Interviewer: The target is a BolA family transcriptional regulator, with this sequence: MSETRIAAIRQRLTDALEPSYLEVIDESHLHVGHPGAKDGKGHFRVVISSKQFKGLRPIAQHRLVYDAVADLLETDVHALSIEVR

The starting minibinder is: SPPLTIAKIRNLFDRMADRIRAARGPDAAREFRRAANEFIGLLNGVDPDSAEPRRVLARFMKNESNKYGVKIPQ

This is the structural model for those sequences.
């Protein structure tokens, strides 16, 4: 279920990064040229802000997000878009 | 193997965009190009041949490959 995967992503990011802002959006049905959303396809957008990003270059901020959800990227999350605020 | 450069990354993105266009059409390719341009922006002032940019590039390319159902060019 999309809600279960959203909760898992939120938990990983909360535990690792203690975000001051966090939104996790299921975008599985929004990609141009892709067939409509199918069960089991997990395309998500993360919008995140964290004090742990302070002083880091944008590439390092993205790495921290990917690292926090690395296990999910291997199993439950097919694609992840990152927006750092 | 030869060092990774911004020029090589851009060439990789051009080839990826071509595959996405062929598989999913021009709108999907434009979506990818926007994401690719944003990725290039992350490399501002960064040596792309260092470990962190290489790792994040690999994750970005895997993410886009999965999103569009196309193989990463080599």
């Amino acid at each position: 279920m999309s809600e279960t995967r959203i909760a898992a992503i939120r938990q990983r990011l909360t535990d690792a990064l203690e975000p001051s802002y966090l939104e996790v959006i299921d975008e599985s049905h929004l990609h141009v040229g892709h067939p409509g959303a199918k069960d089991g396809k997990g395309h998500f957008r993360v919008v995140i802000s964290s004090k742990q990003f302070k002083g880091l270059r944008p590439i390092a901020q993205h790495r921290l997000v990917y690292d926090a959800v690395a296990d999910l990227l291997e199993t439950d999350v097919h694609a992840l878009s990152i927006e750092v605020r | 193997s030869p060092p990774l450069t911004i020029a090589k990354i851009r060439n990789l993105f051009d080839r990826m965009a071509d595959r996405i266009r062929a598989a999913r059409g021009p709108d999907a390719a434009r979506e990818f190009r926007r994401a690719a341009n944003e990725f290039i922006g992350l490399l501002n002032g960064v040596d792309p041949d260092s470990a962190e940019p290489r790792r994040v590039l690999a994750r970005f390319m895997k993410n886009e490959s999965n999103k569009y159902g196309v193989k990463i060019p080599q």

Designer: All structures and changes in binding described here are computed, not measured.

Interviewer: The first trial puts arginine in place of the binder's Lys62 and histidine in place of Asn63. The lysine forms a salt bridge with target Glu74, while the asparagine rests on target Ala79 and Leu80 and hydrogen-bonds to the Leu80 backbone.

Designer: Predicted binding is reduced, so the starting design remains the running best. No reliable bound arrangement emerges. Histidine may fit poorly against that backbone, but the two mutations are not separated.

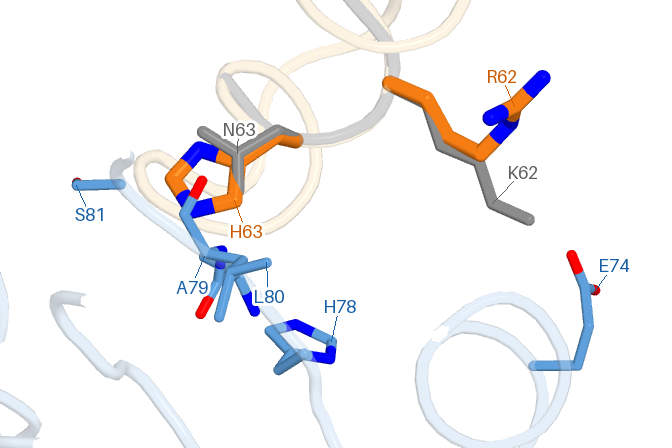
Arginine in place of Lys62 and histidine in place of Asn63, overlaid on the earlier pose near target Glu74, Ala79 and Leu80, with old side chains gray, new ones orange and target residues blue. These views use one predicted model apiece and draw its polar contacts as dashes; a bond that most other predictions lack is treated as absent in the text.

Interviewer: What about methionine in place of Leu42? That leucine, in the binder's second helix, lies against target Pro58, Ile59 and His62.

Designer: It ranks higher and becomes the running best. Methionine touches the same residues, so its flexible, unbranched chain probably just fits this largely nonpolar patch better.

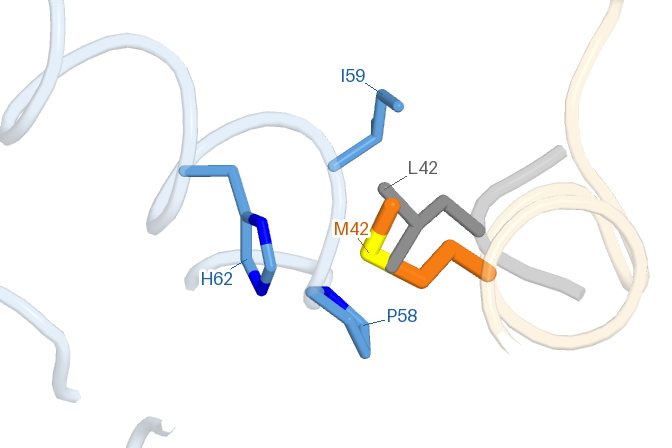
Methionine in place of Leu42, beside target Pro58, Ile59 and His62.

Interviewer: Next is tyrosine in place of Gly69, a binder loop residue with no consistent target contact.

Designer: Predicted binding is improved, and the tyrosine is carried forward with Met42. It settles against target His34, although binder Lys62 loses its salt bridge to target Glu74. The ring plausibly supplies contact surface that glycine lacks.

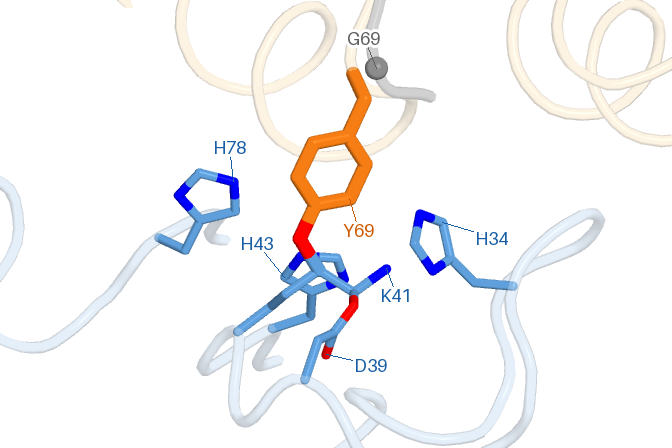
Tyrosine in place of Gly69, near target His34, His43 and His78.

Interviewer: And serine in place of Lys67? From the binder's third helix, the lysine leans on target His31 and hydrogen-bonds to target Ser81.

Designer: That ranks far lower, and the binder cannot be placed with confidence. Serine is probably too short to reach those partners.

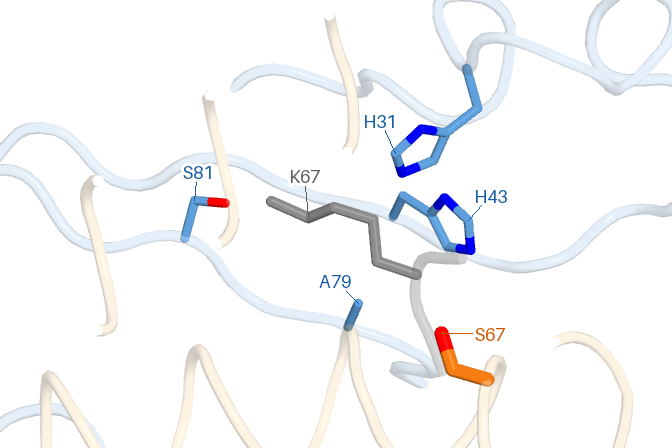
Serine in place of Lys67, overlaid on the earlier pose near target His31 and Ser81.

Interviewer: In the same helix, Val56 nestles against target Ile59, Arg63 and Tyr66. What does glutamate in place of Val56 do?

Designer: Predicted binding is greatly reduced. Glutamate keeps Ile59 and Arg63 but loses Tyr66. Binder Phe39 also leaves target Ile59, and binder Arg59 shifts from target Leu73 and Glu74 to Asp67. Burying a charge here is likely costly, even beside an arginine.

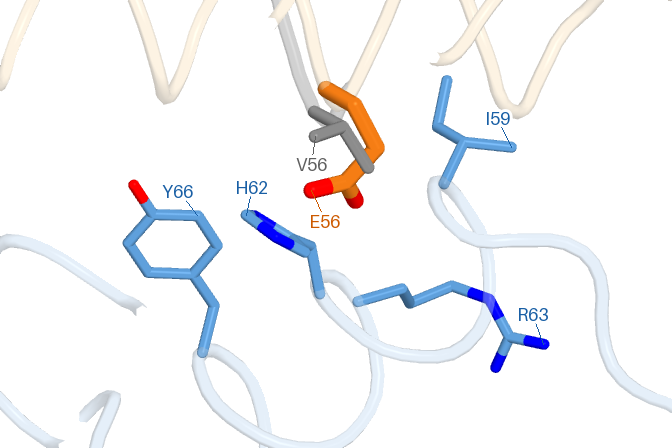
Glutamate in place of Val56, among target Ile59, Arg63 and Tyr66.

Interviewer: Take phenylalanine in place of Glu31 with tryptophan in place of Asn66. The glutamate, in the second helix, grazes target His31. The asparagine, in the third, lies against target His78, with hydrogen bonds involving each one's backbone.

Designer: The pair ranks far lower, with no dependable model of the complex. I suspect the loss of asparagine's hydrogen bonding, though either bulky ring could be responsible.

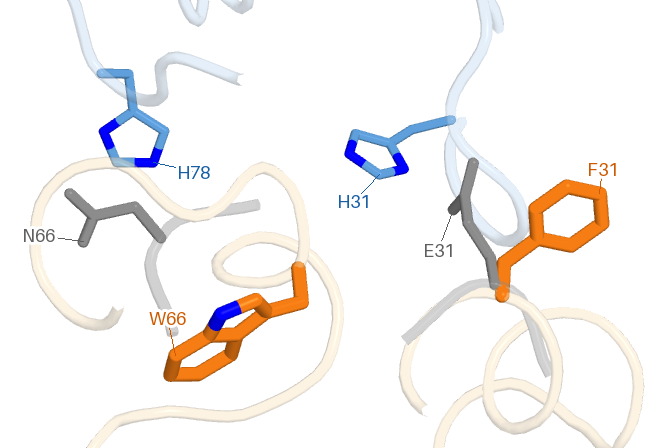
Phenylalanine in place of Glu31 and tryptophan in place of Asn66, overlaid on the earlier pose near target His31 and His78.

Interviewer: How about isoleucine in place of Arg24 and lysine in place of Gly45? The arginine reaches from the first helix to target His34, and the loop glycine brushes target Arg57.

Designer: Predicted binding is sharply reduced, and the binder's position becomes uncertain. Isoleucine may fall short of His34, or lysine may be repelled by Arg57. This trial cannot distinguish the two.

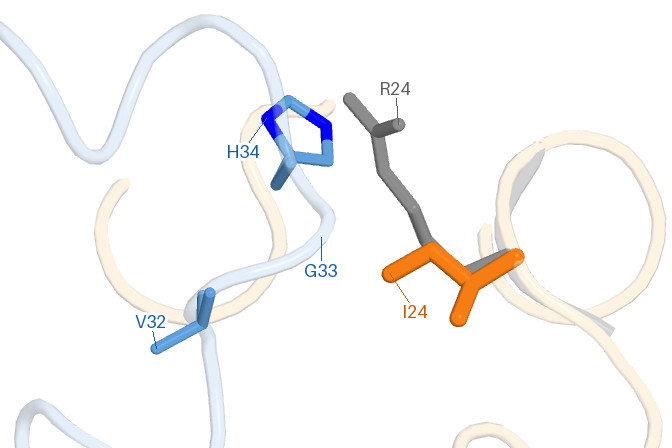
Isoleucine in place of Arg24, near target Val32, Gly33 and His34.

Interviewer: Now leucine in place of Glu31, at the fringe of target His31, and lysine in place of Arg59. That third-helix arginine lies across target Tyr66 and Leu73 and pairs with Glu74.

Designer: This ranks far lower and yields no trustworthy placement. Lysine keeps the charge, so arginine's reach and flat end may matter, but the leucine could also contribute.

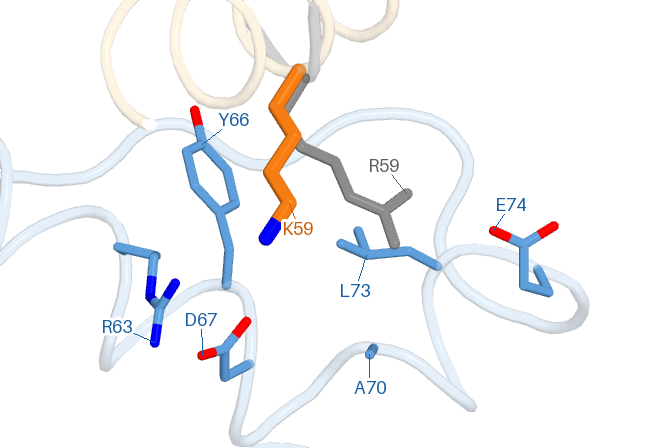
Lysine in place of Arg59, overlaid on the earlier pose near target Tyr66, Leu73 and Glu74.

Interviewer: What happens with alanine in place of Pro53, which sits early in the third helix and only skims target Ile59?

Designer: Predicted binding is essentially unchanged, so the running best keeps its proline. Alanine makes similarly faint contact, and binder Val46 now meets Ile59 without evident benefit.

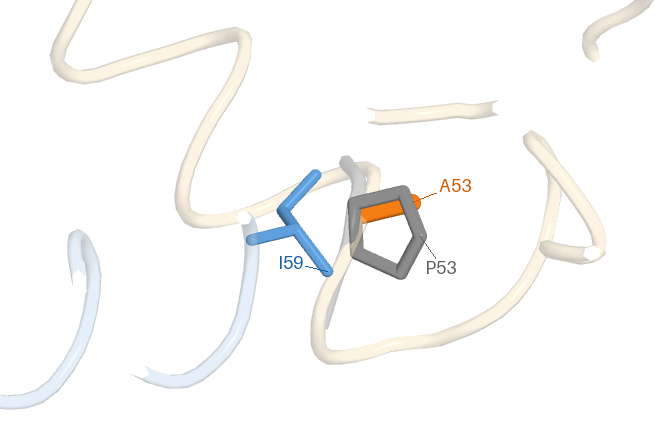
Alanine in place of Pro53, beside target Ile59.

Interviewer: And glutamine in place of Tyr69, the loop residue resting on target His34?

Designer: It ranks far lower. Glutamine finds no lasting contact. Since glycine finds none either, the broad aromatic ring seems to be what counts.

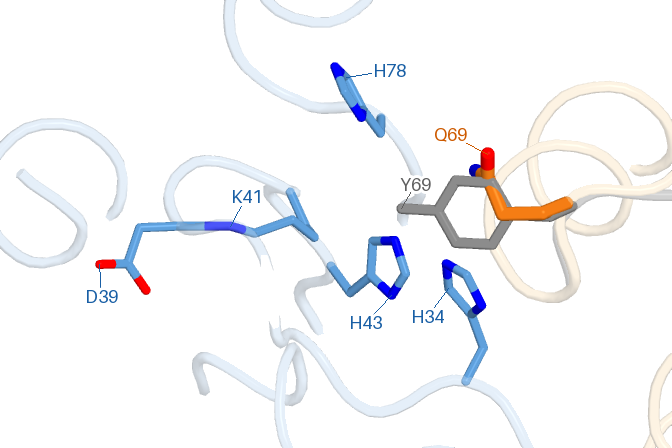
Glutamine in place of Tyr69, near target His34, His43 and His78.

Interviewer: Binder Met42 covers target Pro58, Ile59 and His62. How does tryptophan in place of Met42 fare?

Designer: Predicted binding is greatly reduced, with no convincing bound structure. The rigid double ring is probably too large for a space that accepts leucine or methionine.

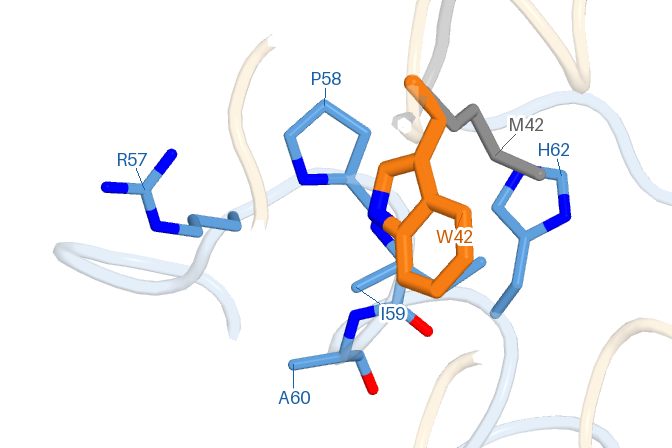
Tryptophan in place of Met42, overlaid on the earlier pose near target Pro58, Ile59 and His62.

Interviewer: The next trial combines isoleucine in place of Phe39 with glutamine in place of Glu52. The second-helix phenylalanine touches target Ile59. The third-helix glutamate lies against target Ala60 and Arg63, forming a salt bridge with the latter.

Designer: Together they rank far lower, and how the binder sits is unclear. Neutral glutamine cannot keep the salt bridge, and isoleucine may not fill the ring's space. Either could explain the drop.

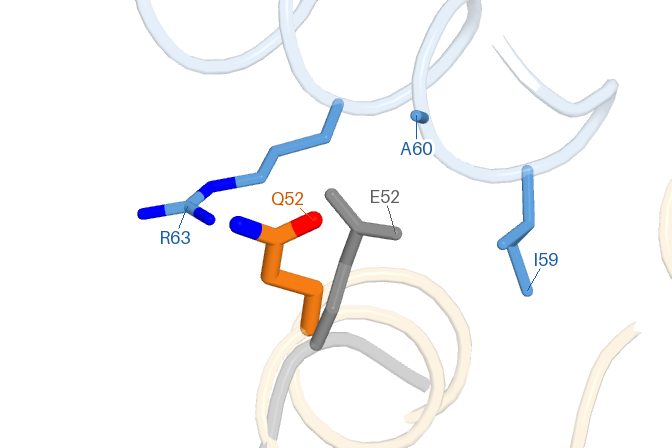
Glutamine in place of Glu52, near target Ile59, Ala60 and Arg63.

Interviewer: Consider methionine in place of Lys67, whose partners are target His31 and, through a hydrogen bond, Ser81.

Designer: The variant ranks far lower. Methionine touches target His31 and His43 but makes no bond to Ser81, and binder Asn63 loses a hydrogen bond to target Tyr66. Together with the serine result, this suggests the position needs both length and a charged, hydrogen-donating tip.

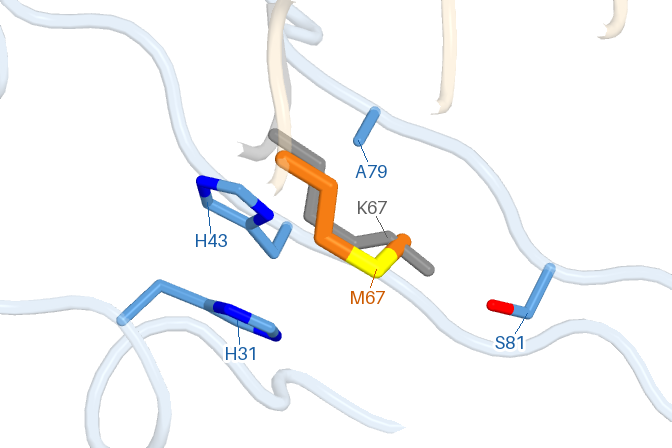
Methionine in place of Lys67, near target His31, His43 and Ser81.

Interviewer: What about histidine in place of Met42, facing target Pro58, Ile59 and His62?

Designer: Predicted binding is strongly reduced. Histidine reaches the same residues, but binder Val56 loses target Tyr66, and binder Arg59 trades target Leu73 and Glu74 for Asp67. A stiff, polar ring probably suits this greasy patch poorly and unsettles nearby contacts.

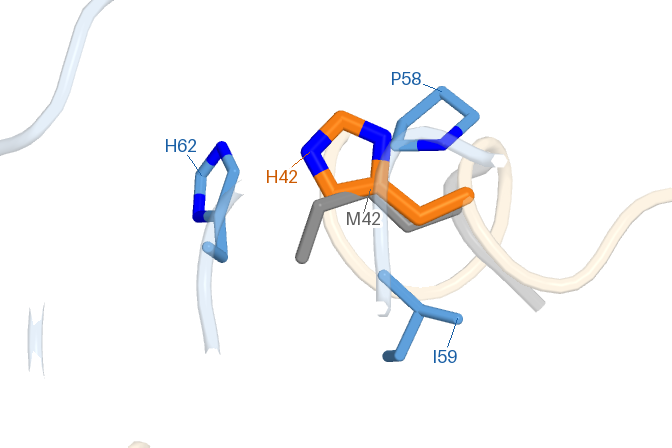
Histidine in place of Met42, beside target Pro58, Ile59 and His62.

Interviewer: Then comes glutamine in place of Gly45 with leucine in place of Asn66. The glycine lightly meets target Arg57, while the asparagine rests on target His78 and hydrogen-bonds to it.

Designer: This combination ranks far lower and gives no reliable complex. Leucine is close to asparagine in size, but its side chain cannot hydrogen-bond. The loop may also need glycine's flexibility, so the cause remains open.

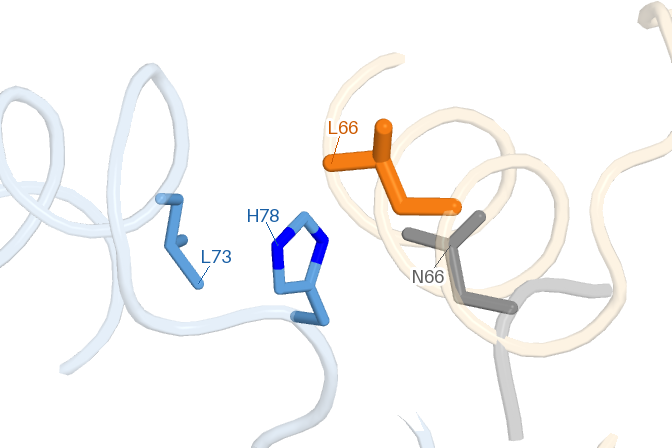
Leucine in place of Asn66, near target Leu73 and His78.

Interviewer: And threonine in place of Glu31 on its own? The glutamate only just reaches target His31.

Designer: Predicted binding is reduced. Threonine has no regular target partner, while binder Lys67 gains contact with target Ala79. These contacts do not really explain the loss, though threonine's branched side chain is generally less comfortable in a helix.

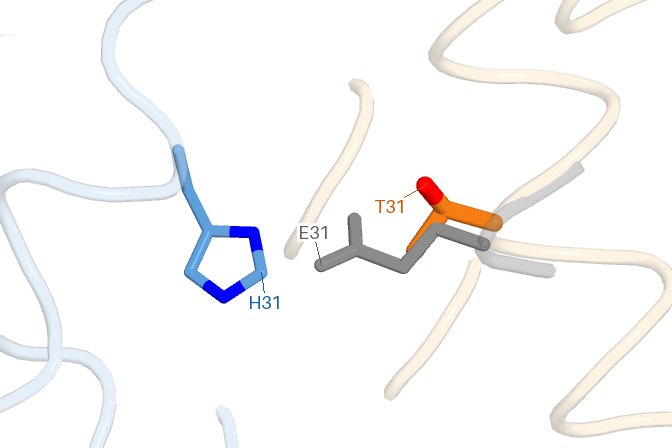
Threonine in place of Glu31, near target His31.

Interviewer: How does alanine in place of Pro53 do alongside serine in place of Asn63? The proline skims target Ile59. The asparagine, also in the third helix, touches target Ala79 and hydrogen-bonds to target Tyr66 and the Leu80 backbone.

Designer: Predicted binding is greatly improved, and both mutations enter the running best. Serine keeps only the bond to the Leu80 backbone. Elsewhere, binder Lys62 regains its salt bridge with target Glu74, binder Lys67 meets target Ala79, and binder Val46 meets target Ile59. Alanine alone makes little difference, so serine probably drives the gain, although the two may cooperate. Its smaller size may let the helix settle more snugly.

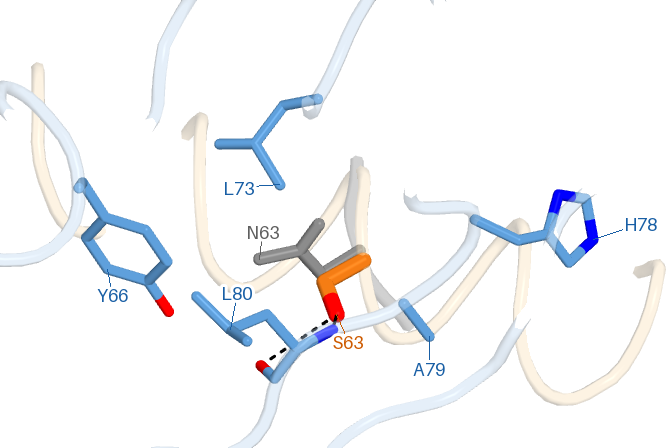
Serine in place of Asn63, near target Tyr66, Ala79 and Leu80.

Interviewer: In that same helix, take valine in place of Arg55 and arginine in place of Lys62. The old residues form salt bridges with target Asp67 and Glu74, respectively.

Designer: The variant ranks about level, so neither mutation is kept. Arg62 preserves the Glu74 bridge. Valine gives up Asp67 and leans on target Arg63, which loses its bridge to binder Glu52. New contact may offset the lost charge pairs.

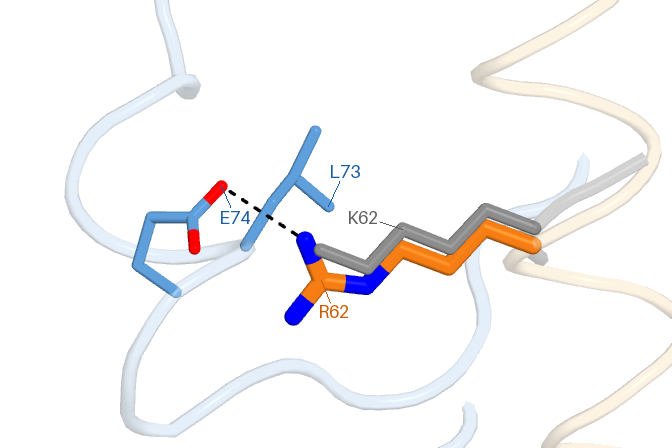
Arginine in place of Lys62, near target Leu73 and Glu74.

Interviewer: Which design is best overall?

Designer: The one carrying Met42, Ala53, Ser63 and Tyr69. It ranks far higher than the start, and its interface is predicted with confidence. Its sequence is: SPPLTIAKIRNLFDRMADRIRAARGPDAAREFRRAANEFIGMLNGVDPDSAEARRVLARFMKSESNKYYVKIPQ

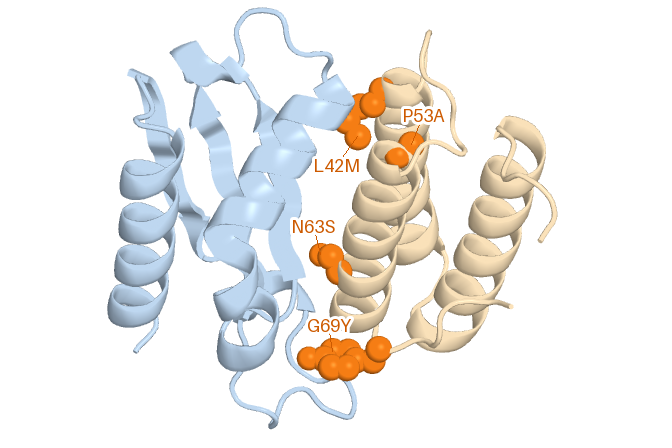
The whole final complex, with the target pale blue, the binder pale orange and the side chains that differ from the start as orange spheres.

Interviewer: What does this target want from a binder?

Designer: The predictions favor nonpolar cover around target Ile59, supplied by binder Phe39, Met42, Val46 and Val56. At position 42, flexible methionine does better than leucine, and far better than tryptophan or histidine.

Along the third helix, the favored design matches charges: binder Glu52 with target Arg63, binder Arg55 with target Asp67, and binder Arg59 and Lys62 with target Glu74. Not every bridge appears essential. Small polar side chains suit the target's backbone, with binder Ser63 bonding to target Leu80 and binder Asn66 to target His78, though neither position is varied alone.

Near the target's histidines, the predictions favor a long, charged residue at binder position 67 and an aromatic ring at 69. In the final model, binder Lys67 and Tyr68 lie on target His31, binder Tyr69 now rests on target Ala37 and His78, and binder Arg24 holds target His34.

They argue against a negative charge at binder position 56, a bulky or polar ring at 42, a short or nonpolar residue at 67, threonine at 31, and losing the ring at 69.